# A nanobody against a DUF7683 domain-containing protein

Let's begin with the surface our nanobody covers: several strands and the loops beside them, where aromatic side chains lie among acidic ones. It belongs to a DUF7683 domain-containing protein from an Alphaproteobacteria bacterium.

Here is the target: MVEIERYIAVFNRDGFGDEFLVQELPLPDIPLLELQKLFSIAGDNPMYDCYPITIANVSFFKKWVDQEFNFERYEYFLECSAKS

And here is the starting nanobody: QVQLVESGGGLVQAGGSLRLSCAASGRSSSIPSMGWFRQAPGKEREFVAAIAWSIGRTYYADSVKGRFTISRDNAKNTVYLQMNSLKPEDTAVYYCAAAEFAGRGYYEDEYAYWGQGTQVTVSS

Folding the sequences together gives this model.
Amino acid sequence: MVEIERYIAVFNRDGFGDEFLVQELPLPDIPLLELQKLFSIAGDNPMYDCYPITIANVSFFKKWVDQEFNFERYEYFLECSAKS
Amino acid sequence: QVQLVESGGGLVQAGGSLRLSCAASGRSSSIPSMGWFRQAPGKEREFVAAIAWSIGRTYYADSVKGRFTISRDNAKNTVYLQMNSLKPEDTAVYYCAAAEFAGRGYYEDEYAYWGQGTQVTVSS
Repeated sequence: MVEIERYIAVFNRDGFGDEFLVQELPLPDIPLLELQKLFSIAGDNPMYDCYPITIANVSFFKKWVDQEFNFERYEYFLECSAKS
Repeated sequence: QVQLVESGGGLVQAGGSLRLSCAASGRSSSIPSMGWFRQAPGKEREFVAAIAWSIGRTYYADSVKGRFTISRDNAKNTVYLQMNSLKPEDTAVYYCAAAEFAGRGYYEDEYAYWGQGTQVTVSS
């Protein structure tokens, strides 16, 4: 079984640089059920996809990271990868 | 298991266009990410483009940005690579790949499934 990690991926918006990843913000092991509720994802979906973090849902993520969010400059996504 | 079948490769003159397709079958309805890589003779395989399936977030190598477009058709479980303004240095075998996880899609080590490749040759 492949172990996974989740993190917030930070990308420049158009006009502020290229579209390459600027930064990854580590997240603790957030219960999957809480993420499923936040994004309205079915309980049998392990959420291995990419999910947008926006003004509408950012307050949830501020409980887990001490980070200022700047949606004018950046786009933010909840991402999942195999642990290296 | 996921099987990937590329098509659409061929010979094209510089400045021309070509569209590659990659059809996924098997357990394909929940593939989080798909991408394209290419390998020219004597070179290491390199990232070209990737798409996160559910939201359509796209990623491109600098060398193809503005010329290539990755897209998807959810109903057909197919990704496309539209290649415009082709140059001789785009000549390579193009591989479709699929990942179990959507993150870090520009690293080939994230991809678990690979097609056999389709040749693209751009003549001057």

Every structure, and the effect of every substitution, is inferred from computation rather than measured. Residues are numbered sequentially along each chain, not by an antibody scheme. Each step modifies the running best, which at first is the starting design.

1. We begin in CDR3 with E100L/A102R. Glu100 only grazes target Tyr48, while Ala102 makes a backbone hydrogen bond to that tyrosine and rests against target Asp49 and Cys50. If this pair is introduced, the predicted verdict for binding is severe impairment, so we drop it. The variant cannot be placed reliably on the target. Plausibly, arginine is too large for a spot where the two backbones meet.

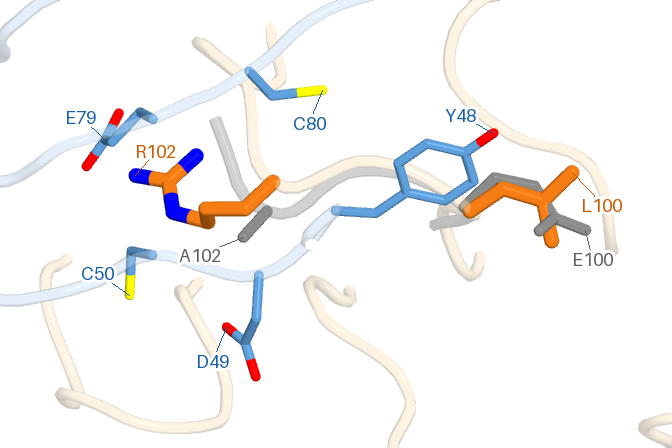
A102R and E100L near target Tyr48, Asp49 and Cys50, with old side chains gray, new ones orange and target residues blue. Throughout, dashed lines are the polar contacts of just the one model drawn; the description keeps to bonds found in a majority of the models.

2. Next comes S54T/F101L/R104E. Ser54, in CDR2, hydrogen-bonds to target Asp49. In CDR3, Phe101 nestles among target Val2, Ile4, Tyr48 and Cys80 through Ala82, and Arg104 forms salt bridges with target Glu5 and Glu24. The change seems to hurt predicted binding badly. No dependable pose emerges, but a glutamate facing two glutamates is a natural suspect, as is the missing aromatic ring.

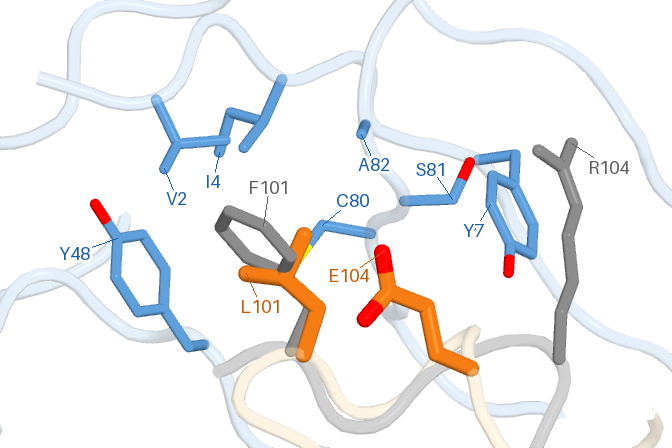
F101L and R104E, with target Val2, Ile4, Tyr7 and Tyr48.

3. A102G/R104V removes the methyl group beside target Asp49 and Cys50, along with the salt-bridging arginine, which also lies against target Tyr7 and Ser81. This pair is a predicted loss for binding, and its placement is uncertain. Glycine may loosen the loop, and valine has neither arginine's reach nor its charge.

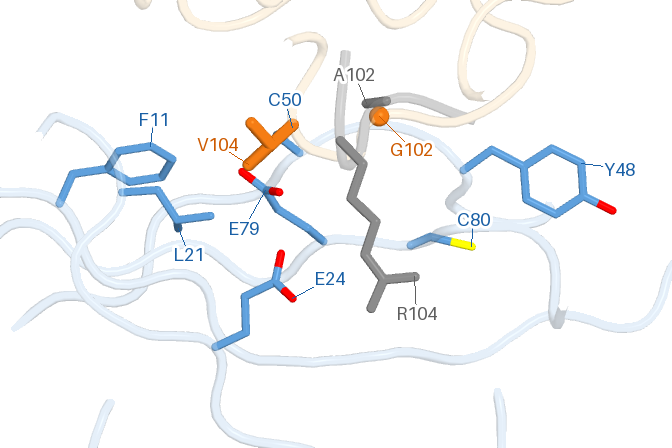
R104V and A102G, with target Glu24, Tyr48, Cys50 and Cys80.

4. Now take I55D/R57Y/E100M. In CDR2, Ile55 leans on target Cys50 and Phe77, while Arg57 lies against target Phe11 and Phe77 and pairs with Glu75. Glu100 skims target Tyr48. According to the structural model, the trio decreases binding. Without a trustworthy pose, we can only infer the costs: a charge on a hydrophobic patch, and a missing salt bridge.

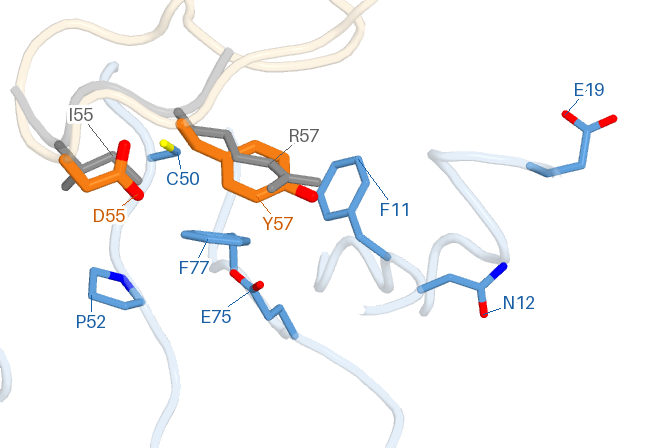
R57Y and I55D, with target Phe11, Cys50, Glu75 and Phe77.

5. A52P/S54L/F101I changes the CDR2 alanine touching target Cys50, the serine bonded to target Asp49, and the ring beside target Val2, Ile4 and Tyr48. What it does, basically, is sharply reduce predicted binding. The new contacts are unresolved. Proline might distort CDR2, a leucine side chain cannot hydrogen-bond, and isoleucine may be a poor stand-in for a flat ring.

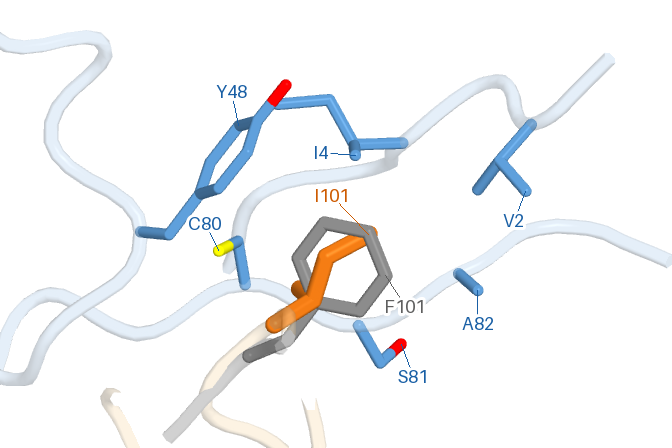
F101I, with target Val2, Ile4, Tyr48 and Ala82.

6. In T58W/G103N, Thr58 of CDR2 just brushes target Glu19, while Gly103 of CDR3 uses its backbone to hydrogen-bond with target Cys80 and Ser81. If these substitutions go in, we expect binding to be greatly impaired. No clear arrangement is predicted. Lying so close to a target strand may require glycine, although the bulky tryptophan could also be responsible.

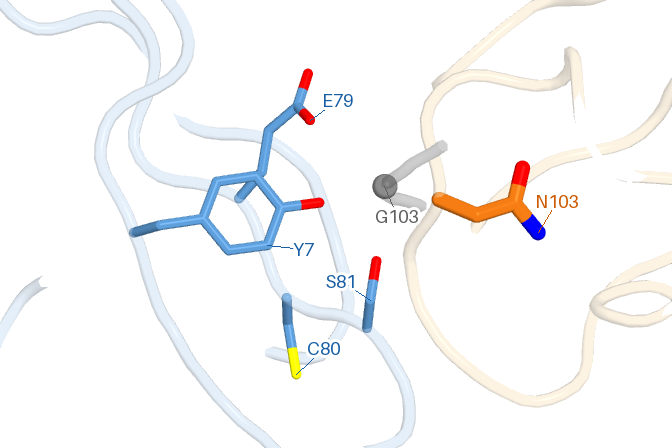
G103N laid onto the earlier design's pose, with target Tyr7, Glu79, Cys80 and Ser81.

7. S54D/R104Q/E110Y replaces the serine at target Asp49, the arginine at target Glu5 and Glu24, and a CDR3 glutamate in faint contact with target Ser81 and Ala82. In the prediction, the change seems to hurt, and the pose is in doubt. Electrostatics could explain it, since Asp54 would face another aspartate and Gln104 cannot form salt bridges.

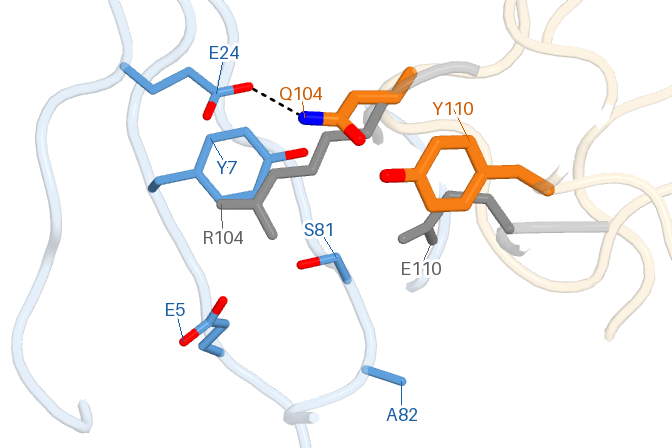
R104Q and E110Y, with target Glu5, Tyr7, Glu24, Ser81 and Ala82.

8. I55V/Y106G shortens the isoleucine on target Cys50 and Phe77 and removes a CDR3 tyrosine that grazes target Leu21. This is a computed loss for binding. Val55 keeps both partners, Gly106 has no steady contact, and the binder's Gly103 loses its hydrogen bond to target Ser81. Perhaps the tyrosine helps hold CDR3 in shape, though the smaller valine may contribute too.

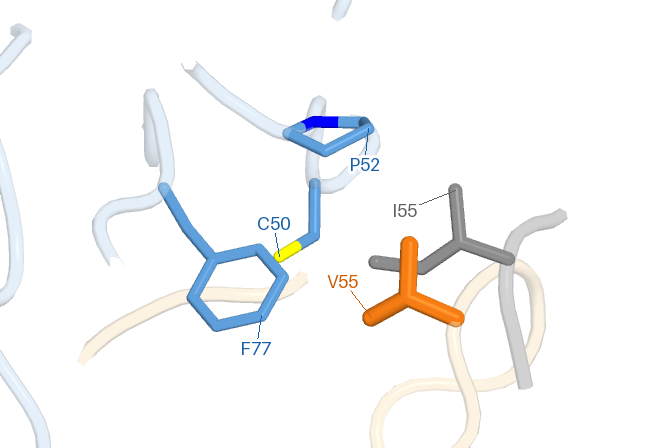
I55V, with target Cys50, Pro52 and Phe77.

9. F101V/A102L/G103F rewrites the CDR3 stretch whose backbone bonds to target Tyr48 and Cys80. According to the structural model, it greatly decreases binding, so the starting design is still the running best. There is no reliable pose to inspect, but we have probably taken bulk from where it fits and added it where there is little room.

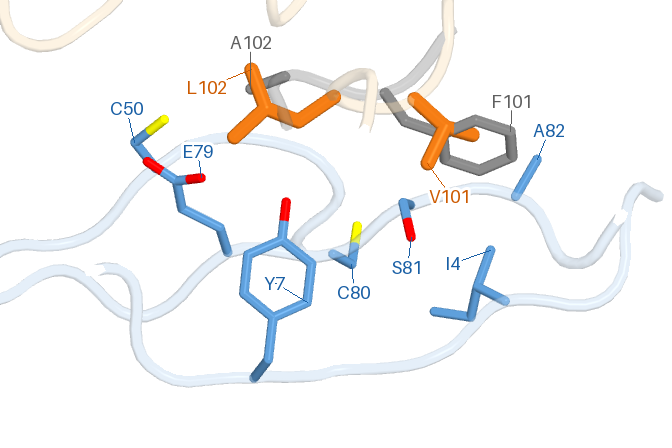
F101V and A102L, with target Ile4, Tyr7, Cys50 and Cys80.

10. A52I/A102S changes two alanines that both touch target Cys50, the second also touching Asp49. What this pair does is boost predicted binding, and it becomes the running best. The Ser102 hydroxyl hydrogen-bonds to the target backbone at Tyr48, Asp49 and Cys80, and its own backbone gains a bond to Cys80. Ile52 makes only light contact, and the binder's Tyr59 loses its bond to target Glu79. A small hydroxyl satisfying nearby backbone groups is an attractive explanation, but this step doesn't separate the two substitutions.

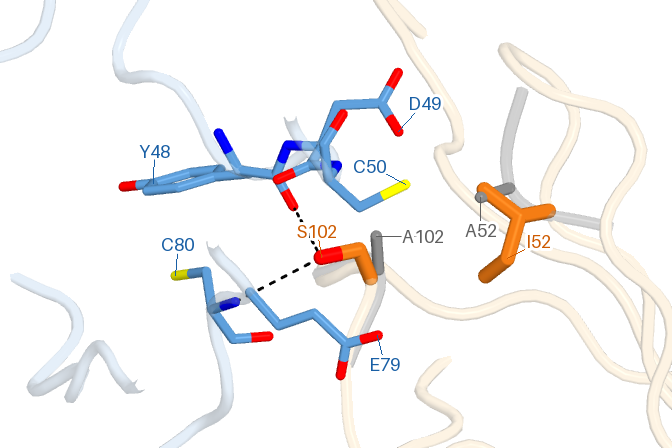
A102S and A52I, with target Tyr48, Asp49, Cys50 and Cys80.

11. On that background comes S30I/W53L/E110Q. Neither Ser30 in CDR1 nor Trp53 in CDR2 has a steady target contact, and Glu110 hardly reaches target Ser81 and Ala82. If these three are introduced, the predicted verdict is improvement, so we carry them forward. Gln110 now rests on target Ala82 and hydrogen-bonds to its backbone, perhaps because an amide can donate a bond where a carboxylate cannot. Ile30 and Leu53 still lack steady contacts, but could act indirectly.

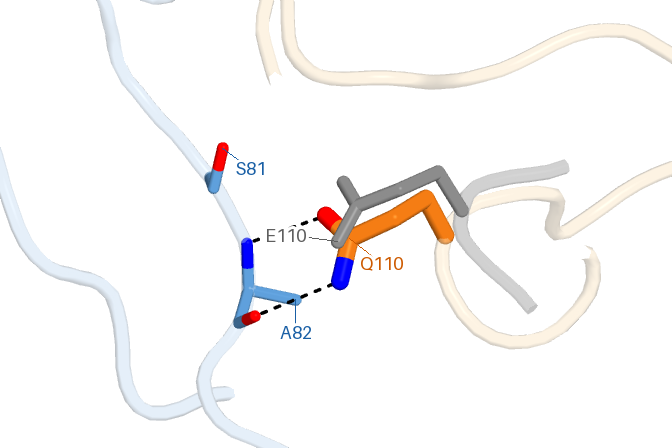
E110Q, with target Ser81 and Ala82.

12. S54N/I55Q returns to the serine bonded to target Asp49 and the isoleucine on target Cys50 and Phe77. The change seems to hurt modelled binding, and we leave it behind. Both amides hydrogen-bond to the backbone of target Cys50, and the binder's Tyr59 regains its bond to target Glu79. But position 54 loses its bond to Asp49, position 55 leaves Phe77 for target Pro52, and Gln110 stops packing against target Ala82. Apparently the added hydrogen bonds don't repay those losses.

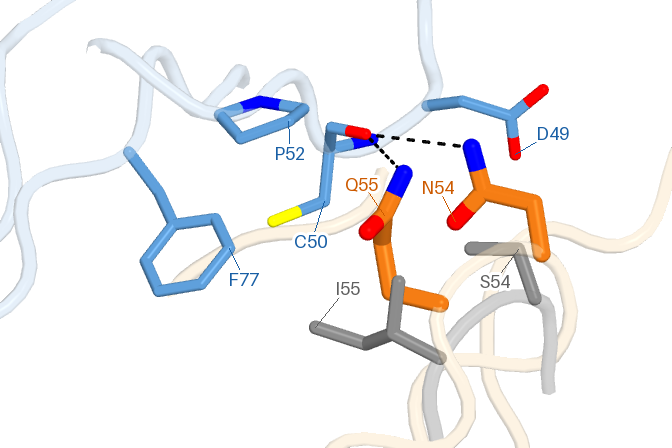
I55Q and S54N, with target Asp49, Cys50, Pro52 and Phe77.

13. I52A/E100S alters two light contacts, Ile52 with target Asp49 and Cys50, and Glu100 with target Tyr48. It is a loss for predicted binding and isn't kept. Both new residues still only brush the target, while Gln110 again loses its packing on target Ala82. Isoleucine may matter more than it appears to, but the local contacts explain little, and Ser100 could be the cause.

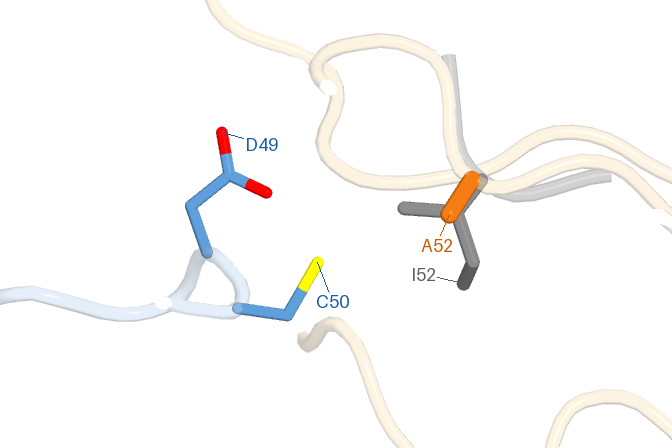
I52A, with target Asp49 and Cys50.

14. In Y59F/D109L, Tyr59 of CDR2 sits against target Phe11, and Asp109 of CDR3 skims target Ser84. According to the structural model, the pair leaves binding essentially unaffected, so the running best stands. Phe59 adds contacts with target Glu19 and Phe20, and the binder's Lys65 pairs with that glutamate. Meanwhile Leu109 has no steady partner, and the binder's Pro32 and Gln110 lose their packing on target Tyr48 and Ala82, respectively. Gains and losses may simply cancel.

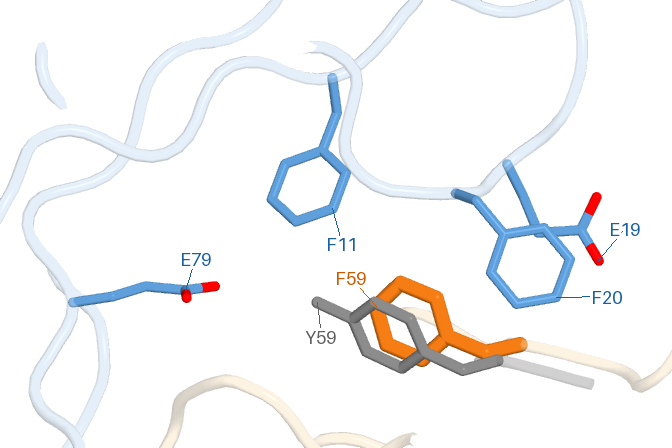
Y59F, with target Phe11, Glu19, Phe20 and Glu79.

15. R57G/D109E removes the arginine that touches target Phe11 and pairs with Glu75, and lengthens the aspartate near target Ser84. What it does, basically, is reduce predicted binding, so we set it aside. Neither new residue holds a contact, and the binder's Pro32 slips off target Tyr48. Losing arginine's packing and salt bridge together is the likeliest reason.

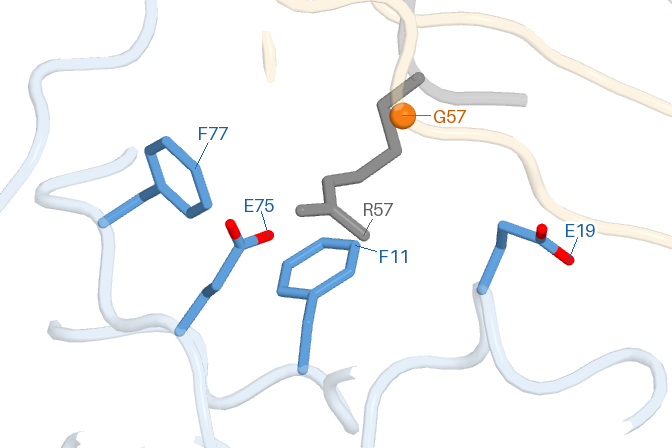
R57G, with target Phe11, Glu19, Glu75 and Phe77.

16. Now consider P32A/Y107L. Pro32, in CDR1, rests on target Tyr48 and Asp49, while Tyr107, in CDR3, has no steady target contact. If this pair goes in, binding is predicted to improve, and we keep both. Ala32 retains only Asp49, and Leu107 gains no steady partner. The binder's Ile52 settles against target Cys50, while the Ser102 hydroxyl gives up its bond to target Cys80. The loops may seat differently, but the contacts don't clearly explain the gain.

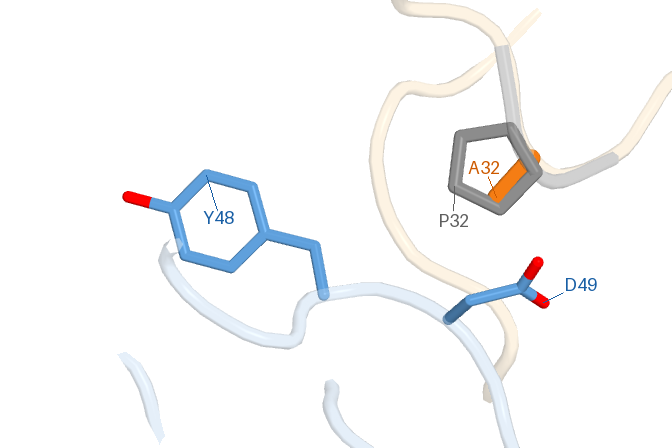
P32A, with target Tyr48 and Asp49.

The overall best design carries S30I/P32A/A52I/W53L/A102S/Y107L/E110Q, from steps 10, 11 and 16. It is predicted to bind far better than the starting design, and its interface is modelled with confidence.

Here is its sequence: QVQLVESGGGLVQAGGSLRLSCAASGRSSIIASMGWFRQAPGKEREFVAAIILSIGRTYYADSVKGRFTISRDNAKNTVYLQMNSLKPEDTAVYYCAAAEFSGRGYLEDQYAYWGQGTQVTVSS

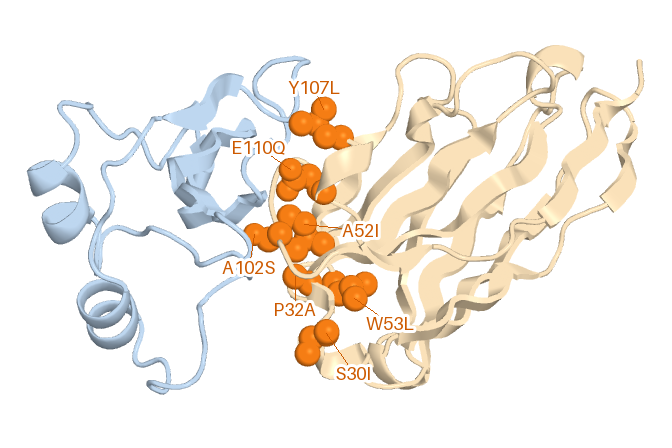
The whole final complex, with the target pale blue, the binder pale orange and side chains that differ from the start as orange spheres.

So what does this target want from a binder? Substitutions always came in groups, so single-position preferences remain inferences. The predictions favor a CDR3 whose backbone bonds to target Tyr48 and Cys80. That stretch does best with an aromatic ring at 101, a small hydroxyl at 102, glycine at 103, and arginine at 104 facing target Glu5 and Glu24. An amide at 110 can add a bond to target Ala82.

In CDR2, they favor serine at 54 for target Asp49, isoleucines at 52 and 55 around target Cys50, arginine at 57 for target Glu75 and the nearby phenylalanines, and either tyrosine or phenylalanine at 59. They argue against bulk at 102 or 103, smaller aliphatic residues at 101, acids facing the target's acids, and trading hydrophobic packing at 55 for extra hydrogen bonds.